A Minibinder Spanning a Strand of Mevalonate Kinase

The most distinctive residue of this site is a methionine, a long, flexible and greasy side chain in the middle of a target strand that the binder grips from both sides. The target is mevalonate kinase from Lactobacillus crispatus, or possibly one domain of it, and the binder is a minibinder of 63 residues.

Target sequence: MKSSYLAHGKVIIIGEHSVVYGYDALAMPIKALHIKTTVESASQMWMDTARYHGPLFEAPAEYDGLKYVVKHMQKKAGNNHPLKITYTGEIPMERGFGSSATVALGTTKAMNQFFQLNMTEKEIMTVTNHAEMINHGKASGLDAATVNSDYLSFFNKKMGPKILQTKLGATLLIMDTGQLGNTKEAFF

Starting binder sequence: MIKVRIYEIKLDKDGNELKIYDIIFKDEDELDRYAQSYLEKGAIVLLLANGIIRPIEKNSKRN

Backbone model:
């Protein structure tokens, strides 16, 4: 038995700095940047990413949000049978594309399907946002909402994230002047 | 010289097309002209520098 989910990234187009301080922001999904999370039964708990291949709960601390998701979902299912969780695809890290939210959502959704838990979207987002809290210390919910949407997302301090029922039909050009060629550390 | 990785994403209702390529600009003026050519076509242009993403504004004087 094998379950998978294809989750995409995002970008904040207005208010990138402001989200940390609770000010207004506008984000858009980037469906062309994506990661597929695959969950299957295994002989030991195992995680396979572009940068880590080994026992899941021994993975470096940067994976602690994903470890939380796995533990939470196994407890919810009442099933601790070992799993192999594989992440395929690439989102450049530390570029504001939401790779941590993408894989947190993808893991939650793939395990929800694998265990047939029939979780609501609200429950899924609660788990995803908690994983983000572990990774970053604070989570506005904007990244998680945006990676779980086909639509633009608006963040407001009082209301939190809100999905706008609007898509952009324009071309998006991202001009990255960062470090080129450090692909091993730049991808999830 | 300014080395830039370009992520060109065509947004539509059914999905996105992605092109990734590198451009070496002579200077900031050449970079800006490249950005303005996209803005003139109605694109959204974002500059990622020093870990910060910010929009590039359309130049009202550009021809």
């Amino acid at each position: 038995m094998k379950s998978s989910y294809l989750a995409h990234g995002k970008v904040i187009i207005i208010g990138e700095h402001s989200v940390v301080y609770g000010y207004d922001a506008l984000a858009m999904p980037i469906k062309a940047l994506h990661i597929k999370t695959t969950v299957e039964s295994a002989s030991q708990m195992w995680m396979d990413t572009a940068r880590y291949h080994g026992p899941l709960f021994e993975a470096p601390a940067e994976y602690d949000g994903l470890k939380y998701v796995v533990k939470h979902m196994q407890k919810k299912a009442g099933n601790n049978h070992p799993l192999k969780i594989t992440y395929t695809g690439e989102i450049p890290m530390e570029r504001g594309f939401g790779s941590s939210a993408t894989v947190a959502l993808g893991t939650t959704k793939a395990m929800n399907q694998f265990f047939q838990l029939n979780m609501t979207e609200k429950e899924i987002m609660t788990v995803t946002n908690h994983a983000e809290m572990i990774n970053h210390g604070k989570a506005s919910g904007l990244d998680a909402a945006t990676v779980n949407s086909d639509y633009l997302s608006f963040f407001n301090k009082k209301m939190g994230p809100k999905i706008l029922q609007t898509k952009l039909g324009a071309t998006l050009l991202i001009m990255d002047t960062g470090q080129l060629g450090n692909t091993k550390e730049a991808f999830f | 010289m300014i080395k830039v990785r370009i992520y060109e994403i065509k947004l539509d209702k059914d999905g996105n097309e992605l092109k990734i390529y590198d451009i070496i600009f002579k200077d900031e003026d050449e970079l800006d002209r490249y950005a303005q050519s996209y803005l003139e076509k109605g694109a959204i242009v974002l500059l990622l520098a020093n870990g910060i993403i910010r929009p590039i504004e359309k130049n009202s004087k550009r021809n």

That methionine is the target's M175. In the starting model it was touched by binder residues from two strands and a helix, among them V4, I6, F25, L31, V45 and L47. Backbone hydrogen bonds ran along the same target strand: binder strand 1 (R5, Y7, I9, L11) bonded to D176, I174, L172 and A170, while binder strand 3 (I44, L46, L48) bonded to T171, L173, M175 and T177. Around this core lay the target's hydrophobic V11, I13, M28 and I30, the loop residues K31 and A32, and the charged R95. All structures and outcomes described here were computed, not measured, so real binding could behave differently.

The first mutant carried I9V/L11I/L46Y. In the binder's strand 1, I9 lay against the target's I30 and L172, and L11 against M28, L168, A170 and L172. In strand 3, L46 filled a pocket formed by V11, I13, L172 and I174. The triple mutant was predicted to be strongly deleterious, and the starting design remained the incumbent. V9 lost its side-chain contacts, I11 kept only M28, and Y46 touched I13 and L172 while its side chain bonded to the backbone of I13. Tyrosine's bulk and polarity may have suited this greasy pocket poorly, but three mutations came together and none can be blamed alone.

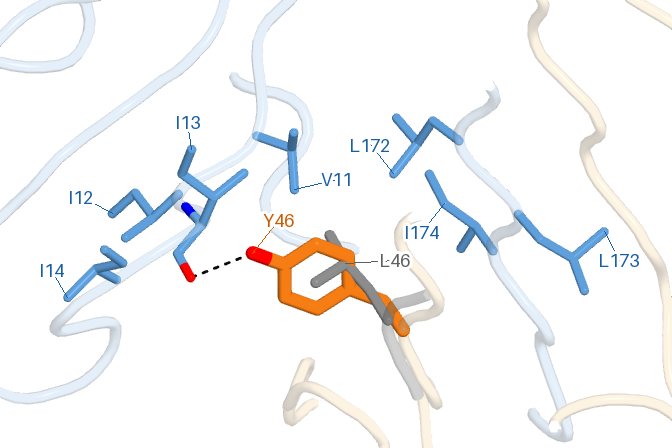
Close-up of L46Y beside the target's V11, I13, L172 and I174, with the old side chain in gray, the new one in orange and the target's residues in blue. These views use one predicted model apiece and draw its polar contacts as dashes; the text follows the consensus of the predictions, so the two can differ.

The next mutant had a single mutation, N16E, in binder strand 2. N16 had only brushed the target's K31 and A32. The mutation was predicted to be beneficial, and E16 entered the incumbent. Its side chain now hydrogen-bonded to the backbone of K31 and A32 and also rested against I30. Glutamate is longer than asparagine, which probably helped it reach the loop.

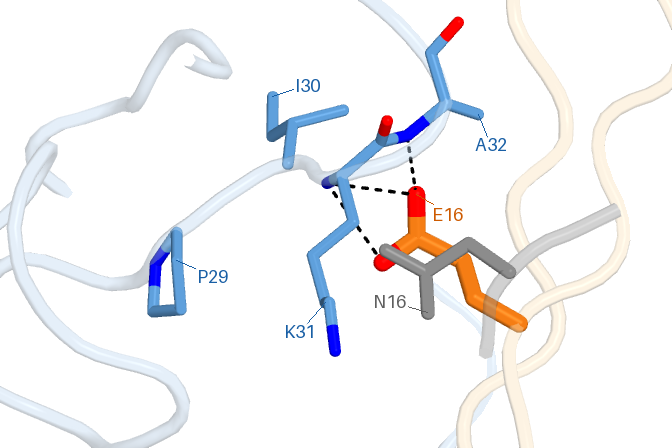
Close-up of N16E beside the target's I30, K31 and A32.

V45L/L46I/L48K then changed three neighbors in strand 3. V45 touched the target's L173 and M175, L46 sat in its usual pocket, and L48 lay against R95 and D176. This mutant underperformed the incumbent in silico and was set aside. L45 lost M175, I46 kept every contact of L46, and K48 gained a side-chain bond to the backbone of R95 along with contacts to F97 and I174. The lost contact with M175 may have mattered, though the contacts do not settle which mutation did the harm.

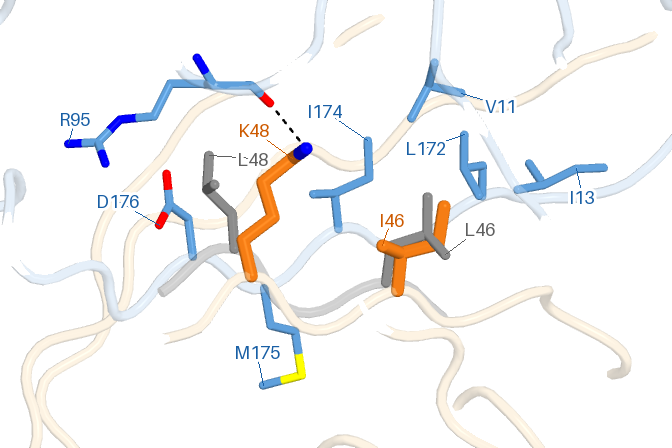
Close-up of L48K and L46I beside the target's V11, I13, R95, L172 and D176.

In D12Q/L18M/L46W, D12 was a loop residue that made no lasting contact with the target, L18 touched A32, and L46 again filled the pocket of V11, I13, L172 and I174. The mutant was expected to hurt binding badly, so the incumbent stood. M18 gained L33, but W46 no longer touched I174, and E16 lost its packing against A32. The large tryptophan ring was perhaps too big for the pocket; Q12, still without a contact, offers no explanation of its own.

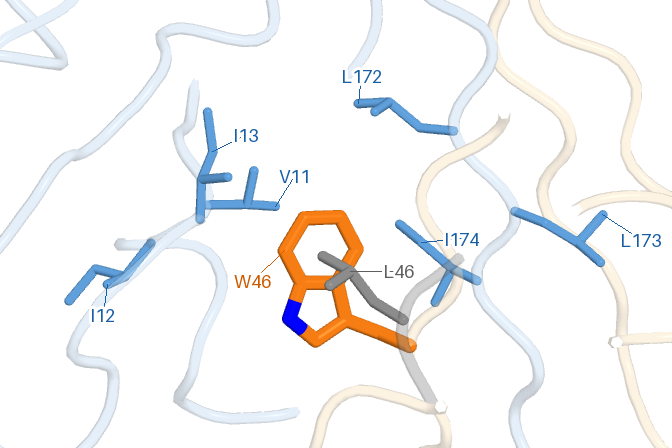
Close-up of L46W beside the target's V11, I13, L172 and I174.

V4I/I6M/Y38V followed. V4 touched M175, I6 touched L173 and M175, and Y38, on the helix, touched T171 and L173. The prediction was neutral, and the incumbent was retained. I4 added T177, M6 kept both contacts of I6, and V38 gave up T171. Nearby, F25 and L47 lost M175 and Y34 lost L173, while A35 gained M175. One greasy side chain for another probably changed little overall.

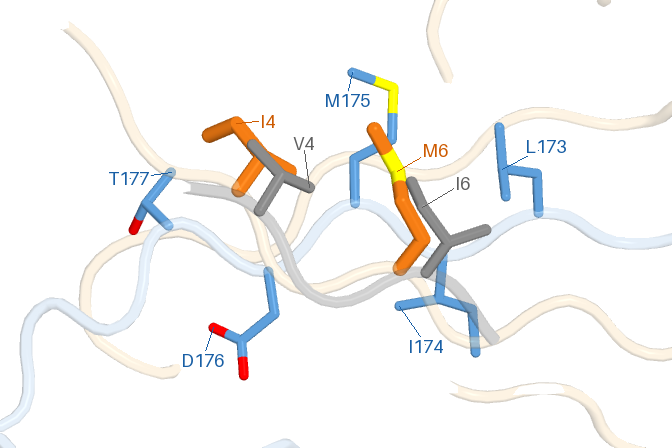
Close-up of I6M and V4I beside the target's L173, M175 and T177.

The mutant E16N/E17T/L47Q altered E16, which was bonded to the loop at K31 and A32, its neighbor E17, which touched nothing on the target, and L47, which lay on M175. It was predicted to be deleterious, and E16 stayed in the incumbent. N16 still bonded to the backbone of K31 and A32 but lost I30. T17 grazed A32, and Q47 exchanged M175 for a hydrogen bond with T177. The shorter asparagine may have held the loop less well, but the other two mutations cannot be excluded.

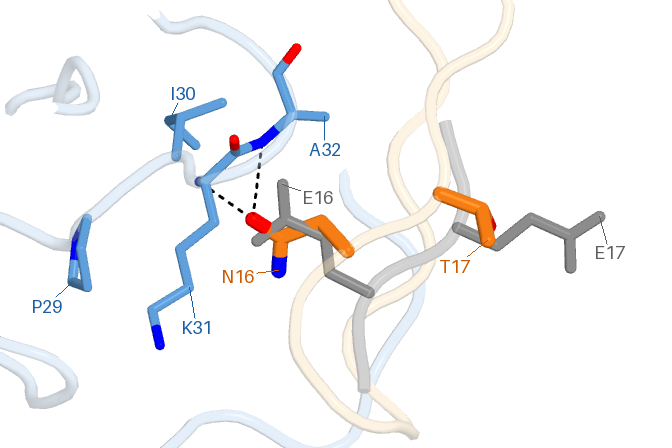
Close-up of E16N and E17T beside the target's I30, K31 and A32.

E8L/I44V/L48K changed E8, which rested against L173, I44, which touched L168 and L172, and L48, which met R95 and D176. This mutant was predicted to be neutral and did not displace the incumbent. L8 and V44 kept the contacts of the residues they replaced. K48 lost R95 but formed a salt bridge with D176, an attraction of opposite charges that may have offset the loss of the leucine.

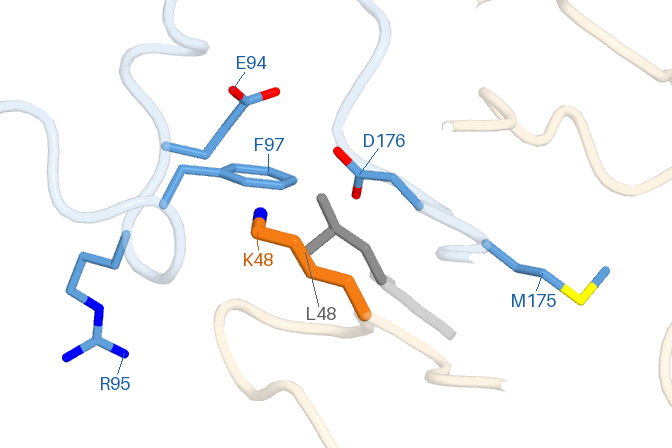
Close-up of L48K beside the target's R95, M175 and D176.

L18I/A35H/L48D put an acid at the same position. L18 touched A32, A35 only grazed M175, and L48 lay between R95 and D176. The mutant was expected to hurt, and the incumbent was unchanged. I18 gained L33, H35 settled on M175, and D48 formed a salt bridge with R95. Yet D48 also sat close to D176, and its backbone bond to the backbone of T177 was gone. Repulsion between the two acids is a plausible cost, though not an isolated one.

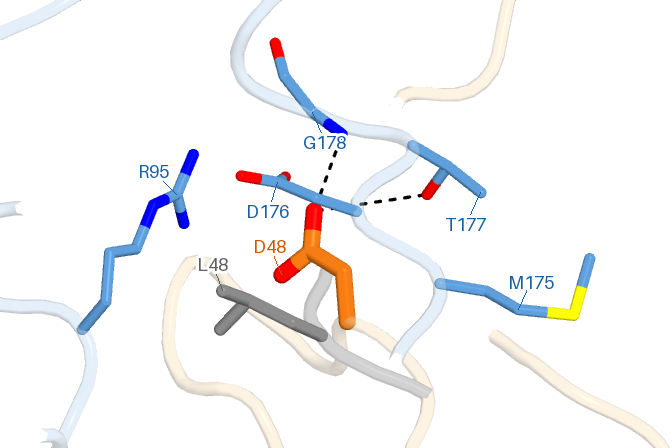
Close-up of L48D beside the target's R95, D176, T177 and G178.

In I6F/L47V/N50I, I6 touched L173 and M175, L47 touched M175, and the loop residue N50 grazed Q179. The mutant underperformed in silico, leaving the incumbent in place. F6 kept both contacts, V47 merely skimmed M175, and I50 touched nothing. F25 lost M175, Y34 lost L173, and L48 lost its backbone-to-backbone bond with T177. The first two losses also occurred in the neutral V4I/I6M/Y38V mutant, so they do not explain this result by themselves.

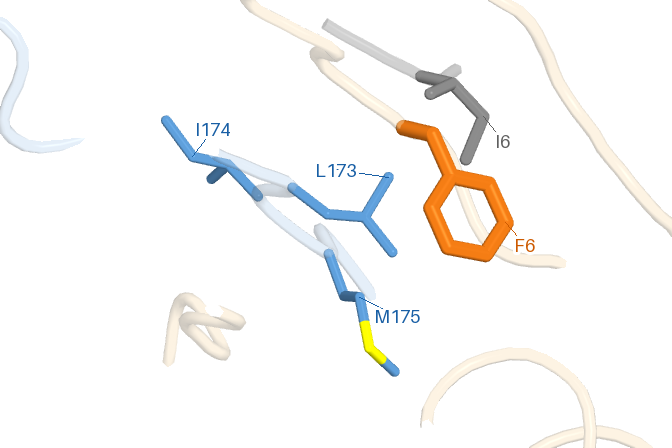
Close-up of I6F beside the target's L173, I174 and M175.

K3M/I9V/N50V combined K3, which grazed D176 and T177, I9, which lay against I30 and L172, and N50, which grazed Q179. It was predicted to be neutral, and the incumbent carried on. M3 brushed a few more residues, V50 touched nothing, and V9 lost its side-chain contacts but kept its backbone bond to L172. That surviving bond may explain why the smaller valine was tolerated.

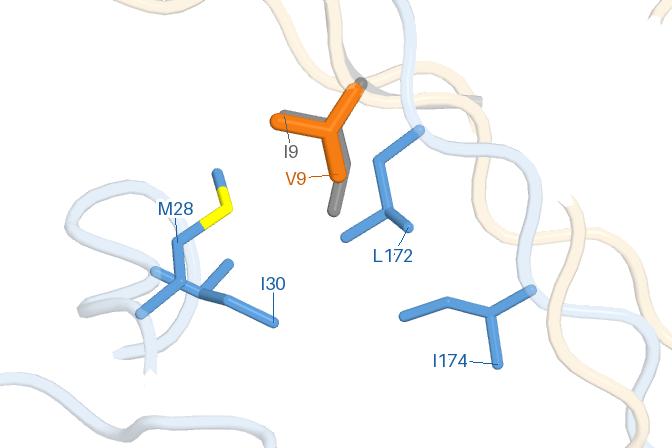
Close-up of I9V beside the target's M28, I30 and L172.

L47S stood alone. L47, in strand 3, lay against M175. The mutation made no predicted difference, and L47 was kept. The small, polar S47 only grazed M175, which suggests that this contact contributed little, perhaps because other greasy binder residues also cover the methionine.

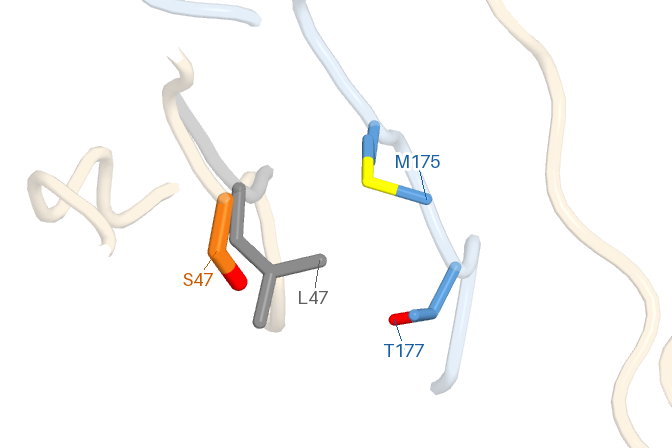
Close-up of L47S beside the target's M175 and T177.

Y7I/I44F/G51Q altered Y7, which touched I174 and D176 in the incumbent, I44, which touched L168 and L172, and the loop residue G51, which grazed E94 and Q179. The mutant was predicted to be deleterious and was not carried forward. I7 touched F97 instead, F44 gained I13 but lost L172, and Q51 grazed only E94. Loss of the aromatic ring at position 7 or the added bulk at 44 could be responsible; the trial does not separate them.

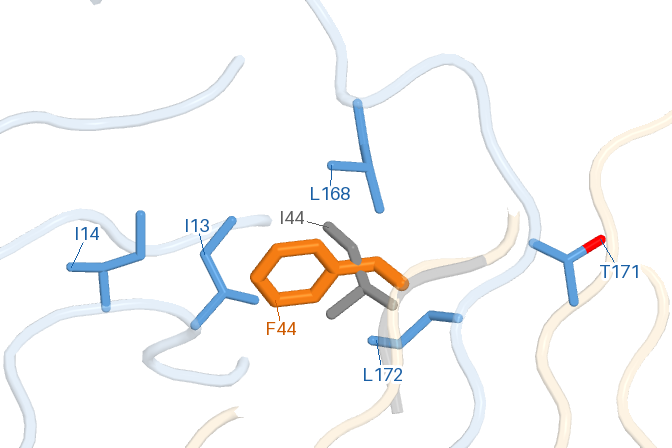
Close-up of I44F beside the target's I13, L168, T171 and L172.

D12Q/E16V/L48N removed the acid at 16. D12 had no contact, E16 held the backbone of K31 and A32, and L48 rested on R95 and D176. A severe loss was predicted, and the incumbent survived. V16 only grazed A32, while N48 bonded to the backbone of R95 and to D176. L46 also lost I174. Valine's side chain cannot hydrogen-bond, so the lost grip on the loop is a likely contributor, though not a proven one.

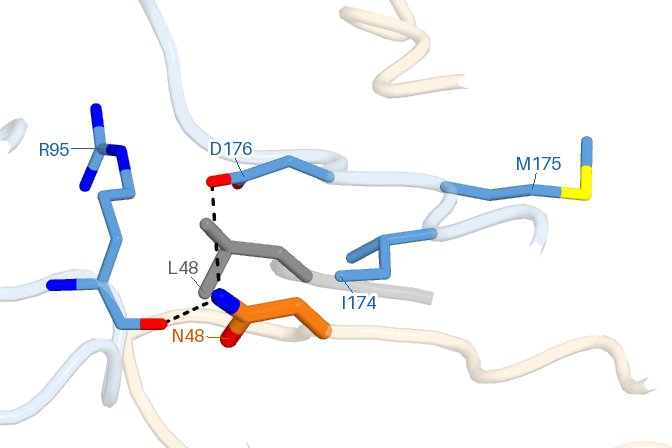
Close-up of L48N beside the target's R95, I174, M175 and D176.

G51R was another single mutation, at the loop residue that grazed E94 and Q179. It was predicted to be neutral, and G51 stayed. R51 made no lasting contact, so its added length and charge apparently found no partner.

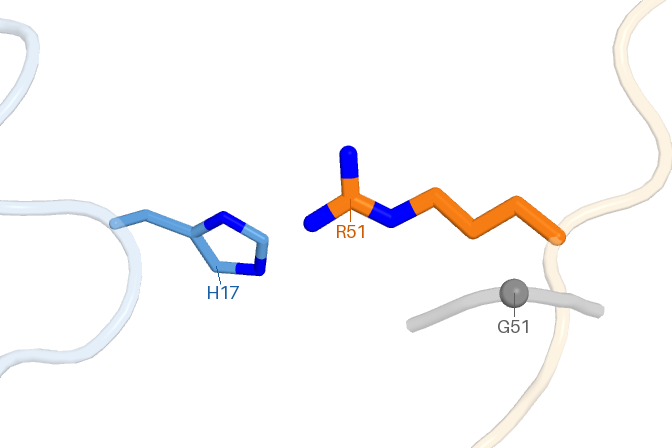
Close-up of G51R near the target's H17, with the old binder laid onto the new pose.

E8L, also alone, replaced a strand 1 residue that rested against L173. In silico it neither outperformed nor underperformed the incumbent, which kept E8. L8 held the same contact, and K3 gained L180. Greasy or charged, the side chain here seems to matter little.

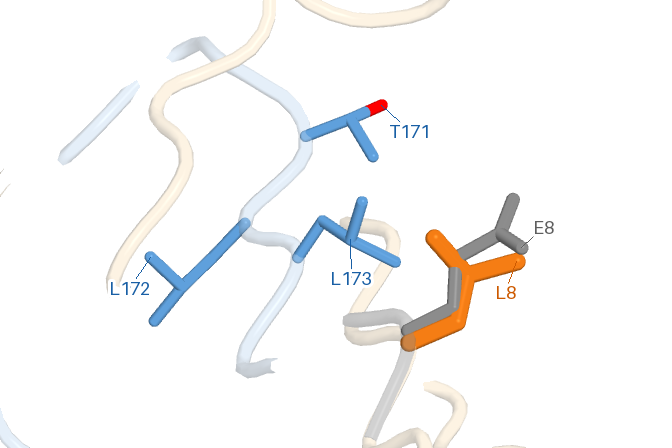
Close-up of E8L beside the target's T171, L172 and L173.

L11K/E17K/Y21F changed L11, which touched M28 and L168 in the incumbent, E17, which touched nothing, and Y21, which grazed L173. The triple mutant outperformed the incumbent in silico and replaced it. K11 gave up the greasy contacts, but its side chain bonded to the backbone of L168, and neighboring K10 now touched T171. K17 and F21 had no lasting contact. The new bond at K11 may have helped, but the gain belongs to the three mutations together.

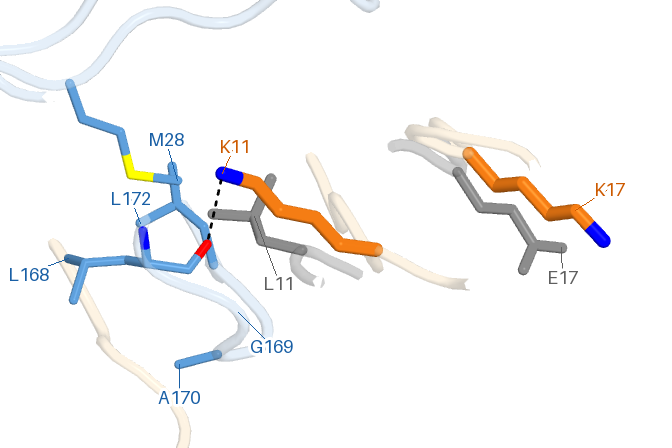
Close-up of L11K and E17K beside the target's M28, L168, A170 and L172.

This mutant was the overall best. It differs from the starting design by N16E/L11K/E17K/Y21F and is predicted to be better than it.

Final binder sequence: MIKVRIYEIKKDKDGEKLKIFDIIFKDEDELDRYAQSYLEKGAIVLLLANGIIRPIEKNSKRN

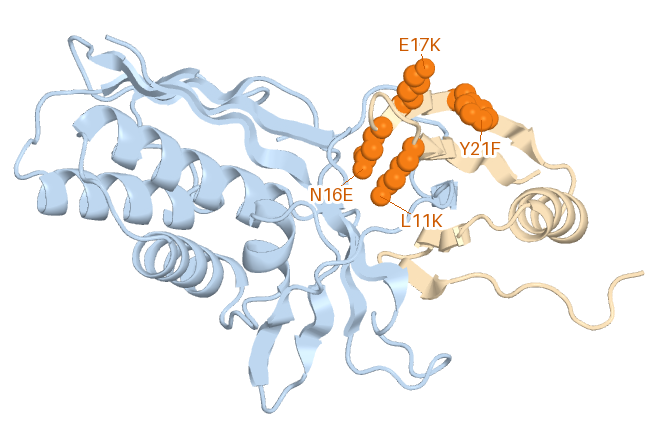
The whole final complex, with the target in pale blue, the binder in pale orange and the side chains that differ from the start as orange spheres.

The predictions favor a binder that pairs strands 1 and 3 with the target's 170 to 177 strand and covers M175 and L173 with greasy side chains. Position 46 carries much of the interface and seems to need leucine: tyrosine and tryptophan each appeared in badly weakened mutants, and isoleucine in a weaker one, always with other mutations. Position 16 favors glutamate, whose side chain can hold the backbone of K31 and A32; this is the clearest lesson, because N16E improved the prediction alone.

At 48, between R95 and D176, leucine remains the safest choice. Lysine was neutral in one combination and part of a weaker one in another, while aspartate and asparagine appeared only in weaker mutants. Position 11 can apparently take a lysine that reaches the backbone of L168, although its own share of the gain is unknown. At 7, the aromatic tyrosine is worth keeping, with the same caution.

Positions 8, 47 and 51 tolerated E8L, L47S and G51R as single mutations, so they offer freedom more than gain. Best avoided are large rings in the pocket at 46, an acid beside D176, and the loss of a hydrogen-bonding side chain at 16.